The target is a DUF7882 domain-containing protein from Agromyces, possibly a single domain of it: MGTLHVGRITRIDLPDIVLAHVHAVVIAKLRIHEPVLVGWISPEGHRDEVLVHPTMPVVVNYDADDRIGLVRDWLERLMRSANGVGGLQLTPEAIEELAAIGGTRVDAGAPAPAS

The starting design is a 71-residue minibinder: MTEEELKILYSKISLLVGLVFMDYPEIAKEYAKEALKKLKKIKDPKLKEKFKKIVDKAIEDMKEYYKIYFN

The site spans two helical stretches of the target, A20 to I32 and R72 to N83, plus nearby loops. Its nonpolar side chains, including I27, I32, L75 and M79, lie among charged ones such as R31, R67, R72 and E76. The binder meets it mainly with helix 1, the following loop and helix 2.

Nothing here is measured in a lab: both structures and outcomes are computed predictions. Each variant is compared with the template, the best design so far. From here on, residues belong to the binder unless marked as the target's.

## Y31→F

Given Y31→F, the binder is expected to bind about as well as before. In helix 2, Y31 packs against target R72 and E76 and hydrogen-bonds to both. Phenylalanine lacks the hydroxyl but keeps the packing, so the ring seems sufficient here. The starting design remains the template.

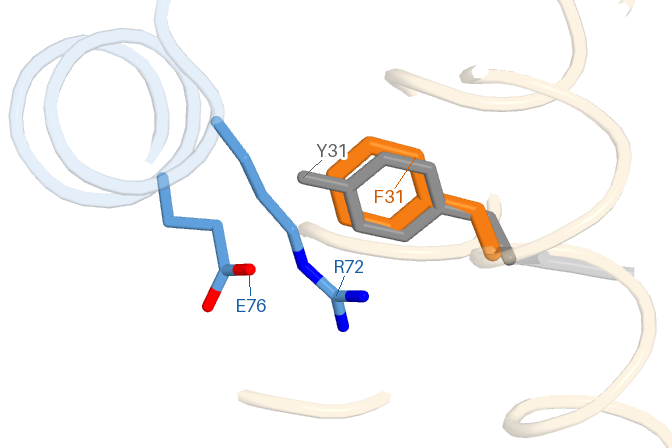
Y31→F beside target R72 and E76, with the old side chain gray, the new one orange and target residues blue. Throughout, dashed lines are the polar contacts of just the one model drawn; the discussion ignores those that don't recur across predictions.

## E30→K

The E30→K variant is predicted to bind about as strongly as the template. E30, in helix 2, only grazes target R72. Lysine rests against that arginine despite their like charges, while S14 loses contact with target M79. The swap is not kept.

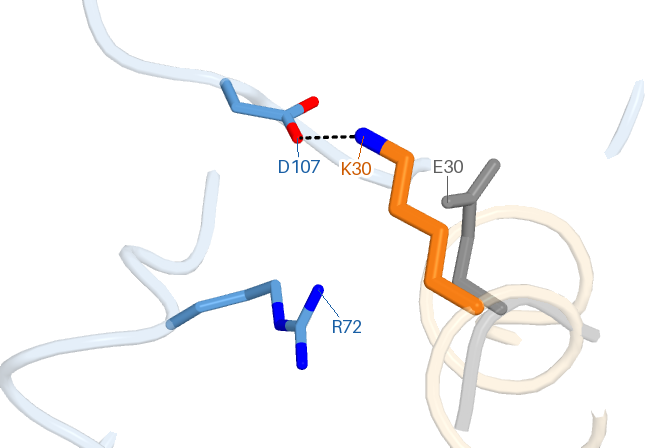
E30→K with target R72 and D107.

## S14→R

Calculations indicate that S14→R is roughly neutral for complex formation. In helix 1, serine touches only target M79. Arginine also reaches target I32, hydrogen-bonds to target N83 and forms a salt bridge with target E34. However, it approaches the positive target K29, and Y10 loses its hold on target E34. Gains and losses may cancel, and the template stands.

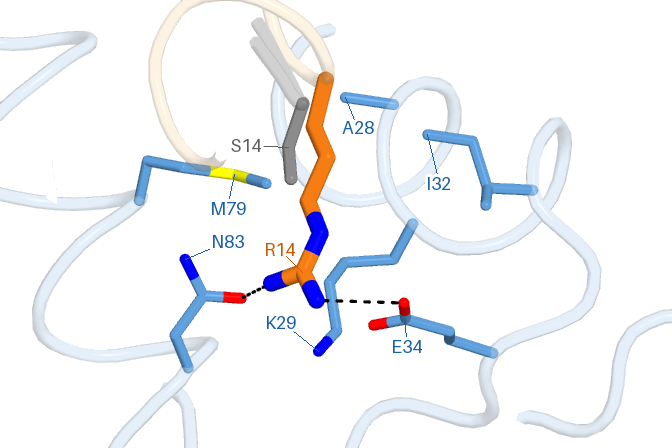
S14→R among target A28, K29, I32, E34, M79 and N83.

## D23→G

Following D23→G, the binder is predicted to bind more strongly. This loop aspartate makes a salt bridge and a backbone hydrogen bond with target R67, whereas glycine only brushes it. The contacts do not explain the gain, though glycine's backbone freedom may help the loop settle. This variant becomes the template.

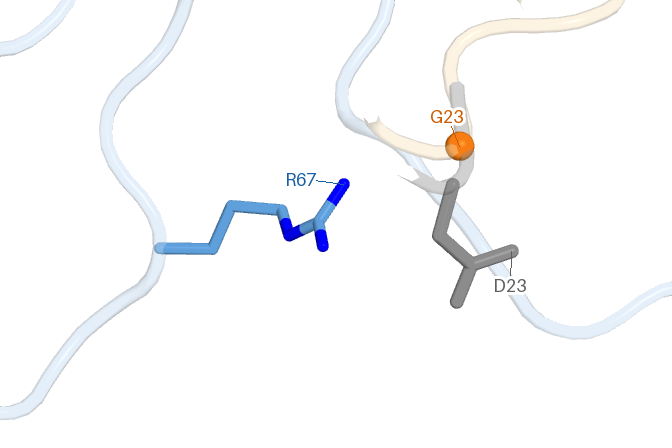
D23→G near target R67.

## Y31→F with G23 in place

Against the new template, Y31→F ranks lower for predicted binding. Phenylalanine packs against target R72 and E76 but cannot make tyrosine's hydrogen bond to the latter. Elsewhere, Y10 loses contact with target N83 and S11 with target R80, although other contacts appear. The same swap was neutral earlier, so the hydroxyl's value seems to depend on its surroundings. Y31 stays.

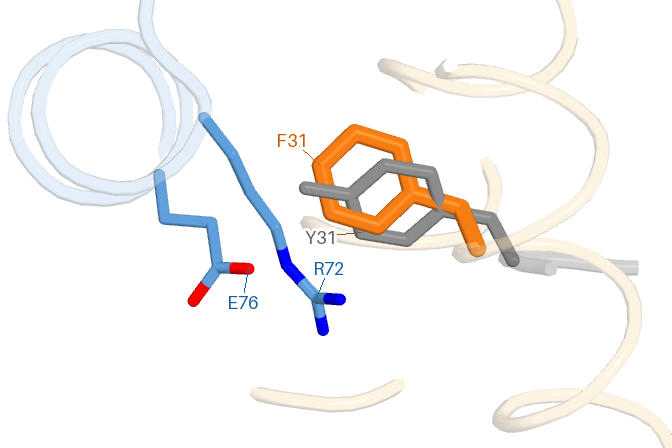
Y31→F in the G23 background, with target R72 and E76.

## L15→W

L15→W makes predicted binding much weaker. From helix 1, leucine nestles against target L75, E76 and M79. With tryptophan, the binder cannot be placed reliably on the target, so there are no new contacts to interpret. The large ring is probably too bulky, and L15 stays.

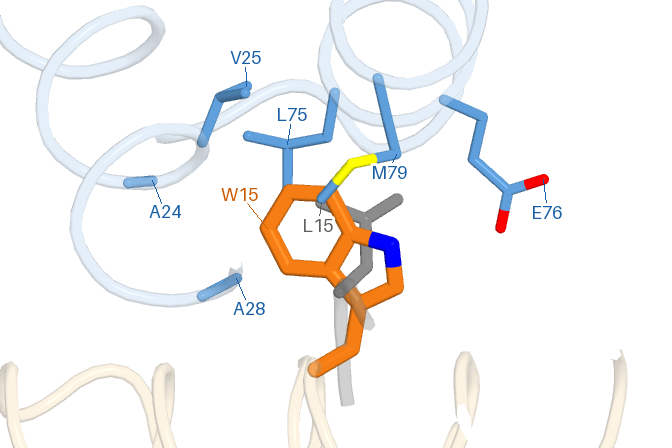
L15→W among target A24, V25, A28, L75, E76 and M79.

## I27→L

With I27→L, the binder is predicted to bind better. Both side chains pack against target R72 from helix 2. Elsewhere, L19 gains contact with target L75 and the binder's E34 forms a salt bridge with target R72, though K12 nears that same positive charge. Leucine suits helices better and may improve the seating, but these contacts also appeared in the second Y31→F variant and cannot be the whole explanation. L27 joins G23 in the template.

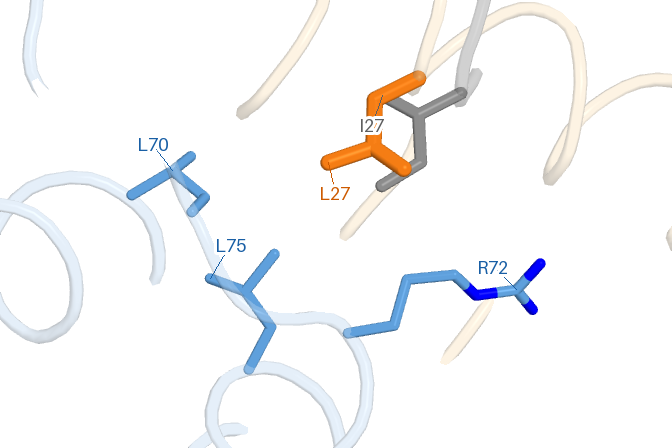
I27→L beside target L70, R72 and L75.

## E34→W

The E34→W variant is expected to bind far less strongly than the template. The salt bridge from this helix 2 glutamate to target R72 disappears, and tryptophan finds no lasting partner. L19 and L27 also lose their packing, suggesting that the charge pair steadies a wider patch. The swap is dropped.

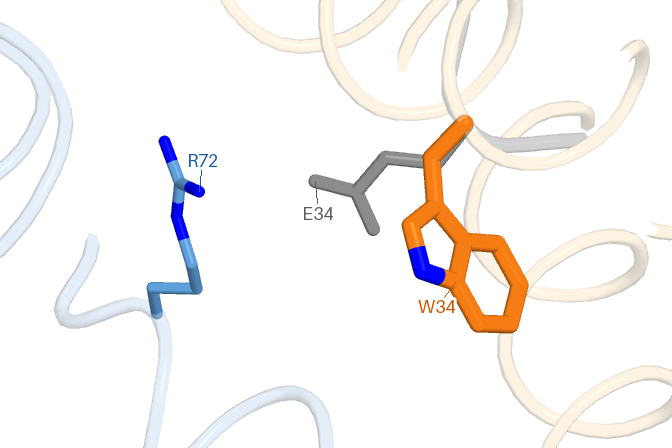
E34→W on the binder, near target R72.

## E34→R

Calculations indicate that E34→R strongly disfavors complex formation. The salt bridge gives way to a positive charge beside target R72, and L19 and L27 again lose their packing. Since a neutral replacement also fares badly, losing the glutamate probably matters in itself, beyond any repulsion. The binder keeps E34.

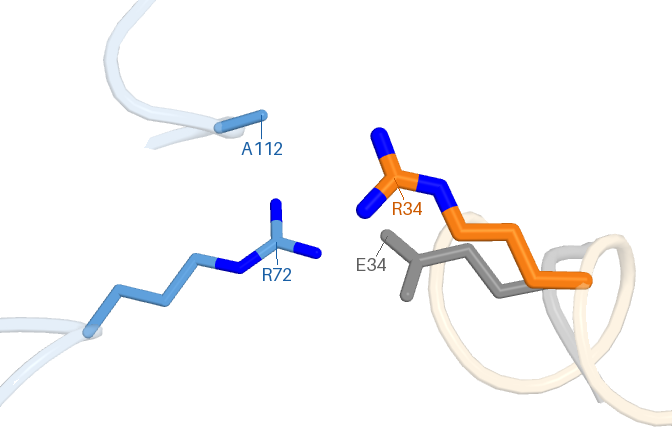
E34→R on the binder, with target R72 and A112.

## M22→E

Following M22→E, modelled binding is weaker. At the end of helix 1, methionine lies against target H23, A24 and I27. Glutamate gains hydrogen bonds to target H23 and, through the backbone, target R67, but no longer reaches target I27. These bonds probably do not repay the cost of placing a charge on a partly nonpolar surface. M22 stays.

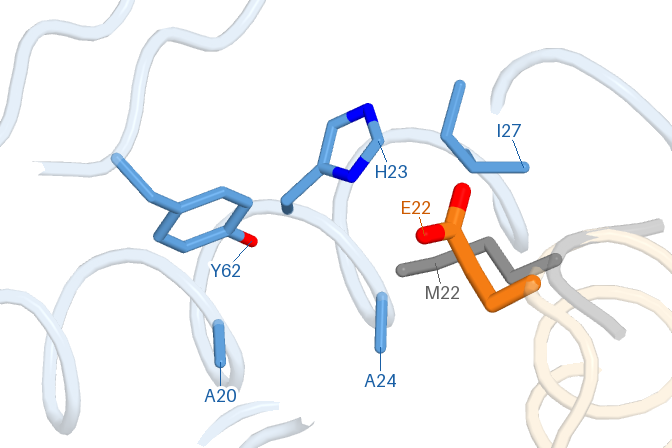
M22→E among target A20, H23, A24, I27 and Y62.

## L16→F

Compared with the template, L16→F ranks higher for predicted binding. Neither side chain at this helix 1 position keeps any contact with the target. Yet S14 gains a hydrogen bond to target N83, and L27 now touches target L70. The effect is presumably indirect, perhaps through the binder's own helix packing. F16 is carried forward with G23 and L27.

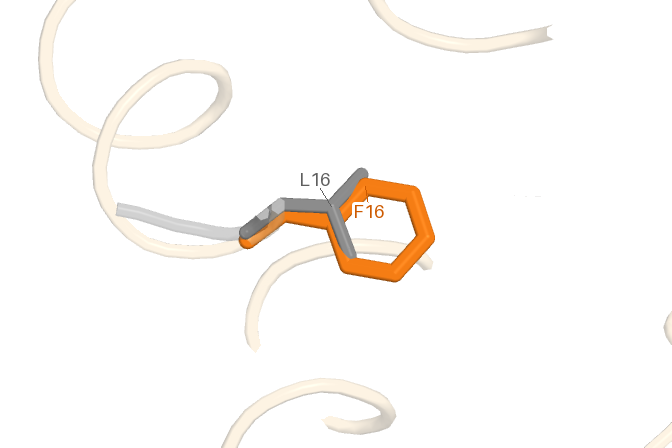
L16→F, with no target residue close enough to be drawn.

## L15→I

L15→I leaves predicted binding about the same. Isoleucine preserves the packing against target L75, E76 and M79, although S14 loses its bond to target N83. A nonpolar side chain of leucine's size seems to fit even when branched differently. The template keeps L15.

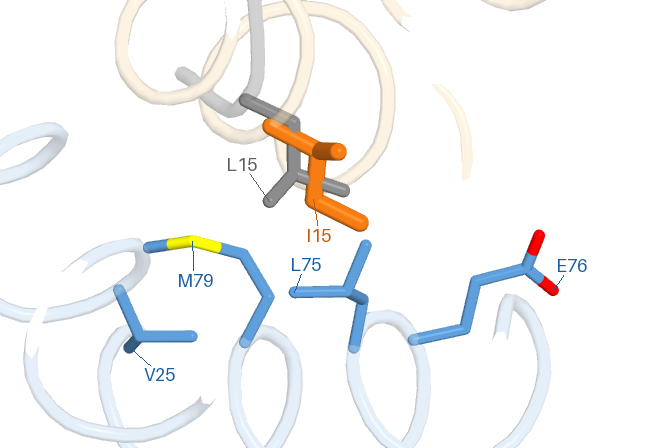
L15→I with target V25, L75, E76 and M79.

## V17→I

Given V17→I, the binder is expected to bind far worse. In helix 1, valine touches target R31 and I32, but isoleucine retains only the former. Further along, E4, Y10 and S11 lose contacts with target R80, N83 and M79, respectively. One extra carbon may be enough to nudge the helix out of a snug fit. V17 stays.

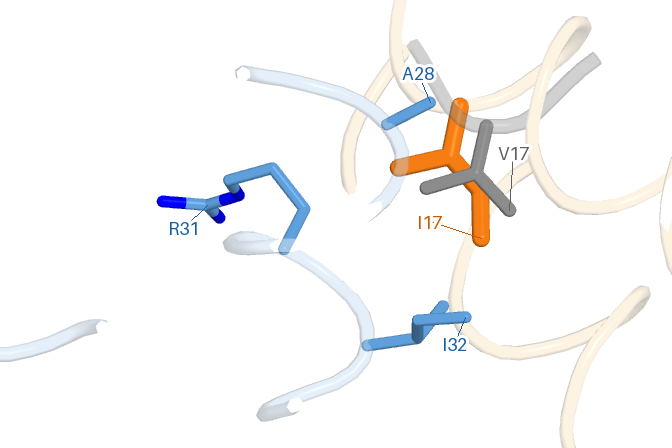
V17→I beside target A28, R31 and I32.

## S11→E

The S11→E variant is predicted to bind less strongly than the template. Both residues pack against target M79 and R80 from helix 1, but glutamate trades serine's hydrogen bond to target N83 for a salt bridge with target R80. Y10 and S14 also lose touch with target N83, suggesting that this cluster outweighs the new charge pair. S11 stays.

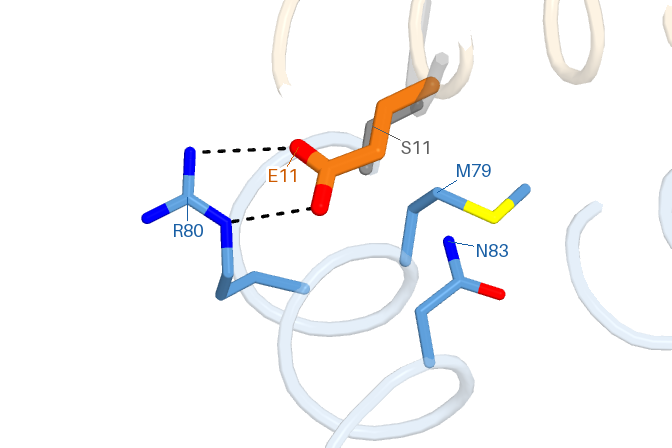
S11→E with target M79, R80 and N83.

## L15→H

Calculations indicate that L15→H strongly disfavors complex formation. Histidine keeps leucine's contacts with target L75 and M79 but not target E76. S14 gains contacts with target A28 and I32, while E4, Y10 and S11 each lose one. A flat, polar ring probably suits this spot less well than leucine or isoleucine. The template is unchanged.

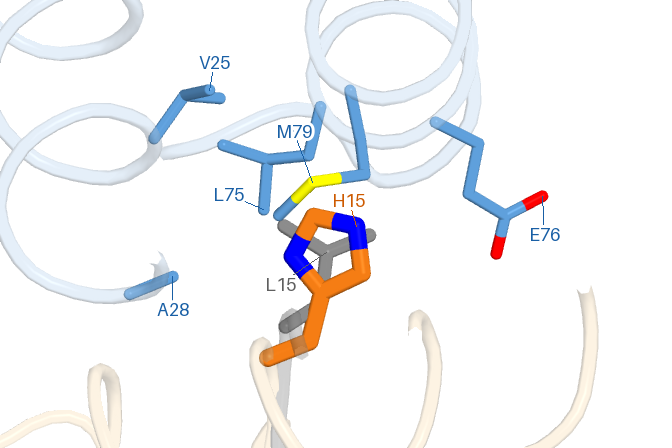
L15→H among target V25, A28, L75, E76 and M79.

## F21→E

Following F21→E, the binder is expected to bind about as strongly as before. In helix 1, phenylalanine lies against target I27 and R31. Glutamate keeps both contacts and adds a salt bridge to that arginine, which may compensate for the lost ring. The swap is not adopted.

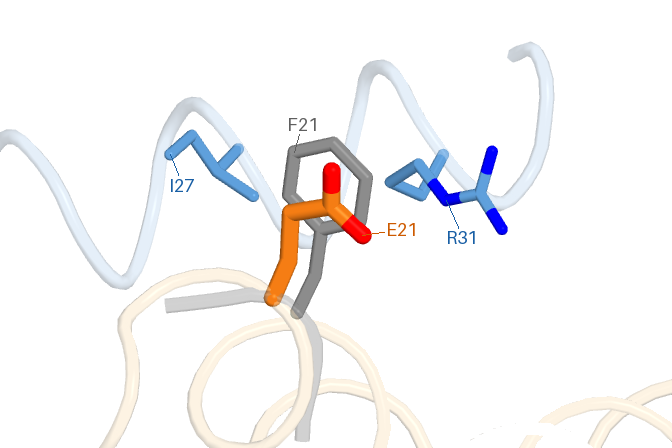
F21→E beside target I27 and R31.

## L19→F

Against the template, L19→F ranks far lower for predicted binding. Both side chains touch target L75 from helix 1. With phenylalanine, however, M22 loses contact with target H23, and Y24 loses its hydrogen bond to the backbone of target I68. The larger ring may push the helix end and loop out of place. L19 stays.

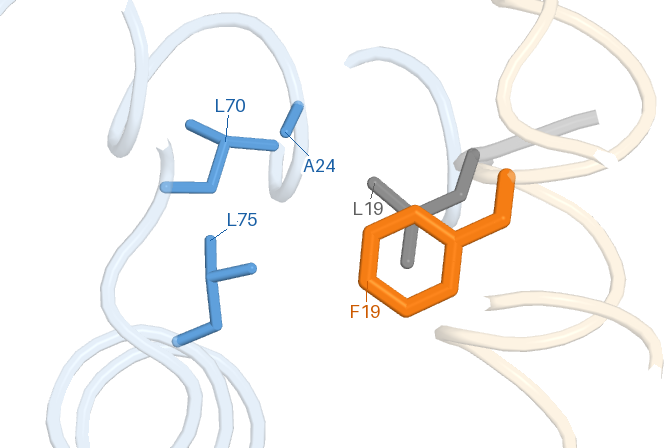
L19→F with target A24, L70 and L75.

## The design and its target

The best design carries L16→F + D23→G + I27→L and is predicted to bind far better than the start, with a confidently modelled interface: MTEEELKILYSKISLFVGLVFMGYPELAKEYAKEALKKLKKIKDPKLKEKFKKIVDKAIEDMKEYYKIYFN

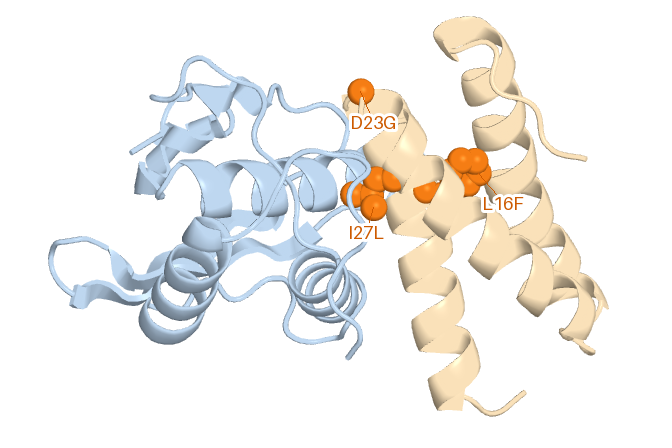
The final complex, with the target pale blue, the binder pale orange and side chains that differ from the start as orange spheres.

The predictions favor closely fitted nonpolar side chains along helix 1: leucine or isoleucine at 15 against target L75 and M79, valine at 17 against target I32, leucine at 19 against target L75, and methionine at 22 beside target H23 and A24. Around this core, they favor serine at 11 for target N83, glutamate at 34 for target R72, and tyrosine at 31 for target R72 and E76.

Glycine at 23, leucine at 27 and phenylalanine at 16 each help in the models, probably by adjusting how the binder sits. Positions 14, 21 and 30 tolerate the charged swaps tried. The predictions argue against extra bulk at 15, 17 or 19, a polar ring at 15, glutamate at 11 or 22, and giving up the binder's negative charge at 34.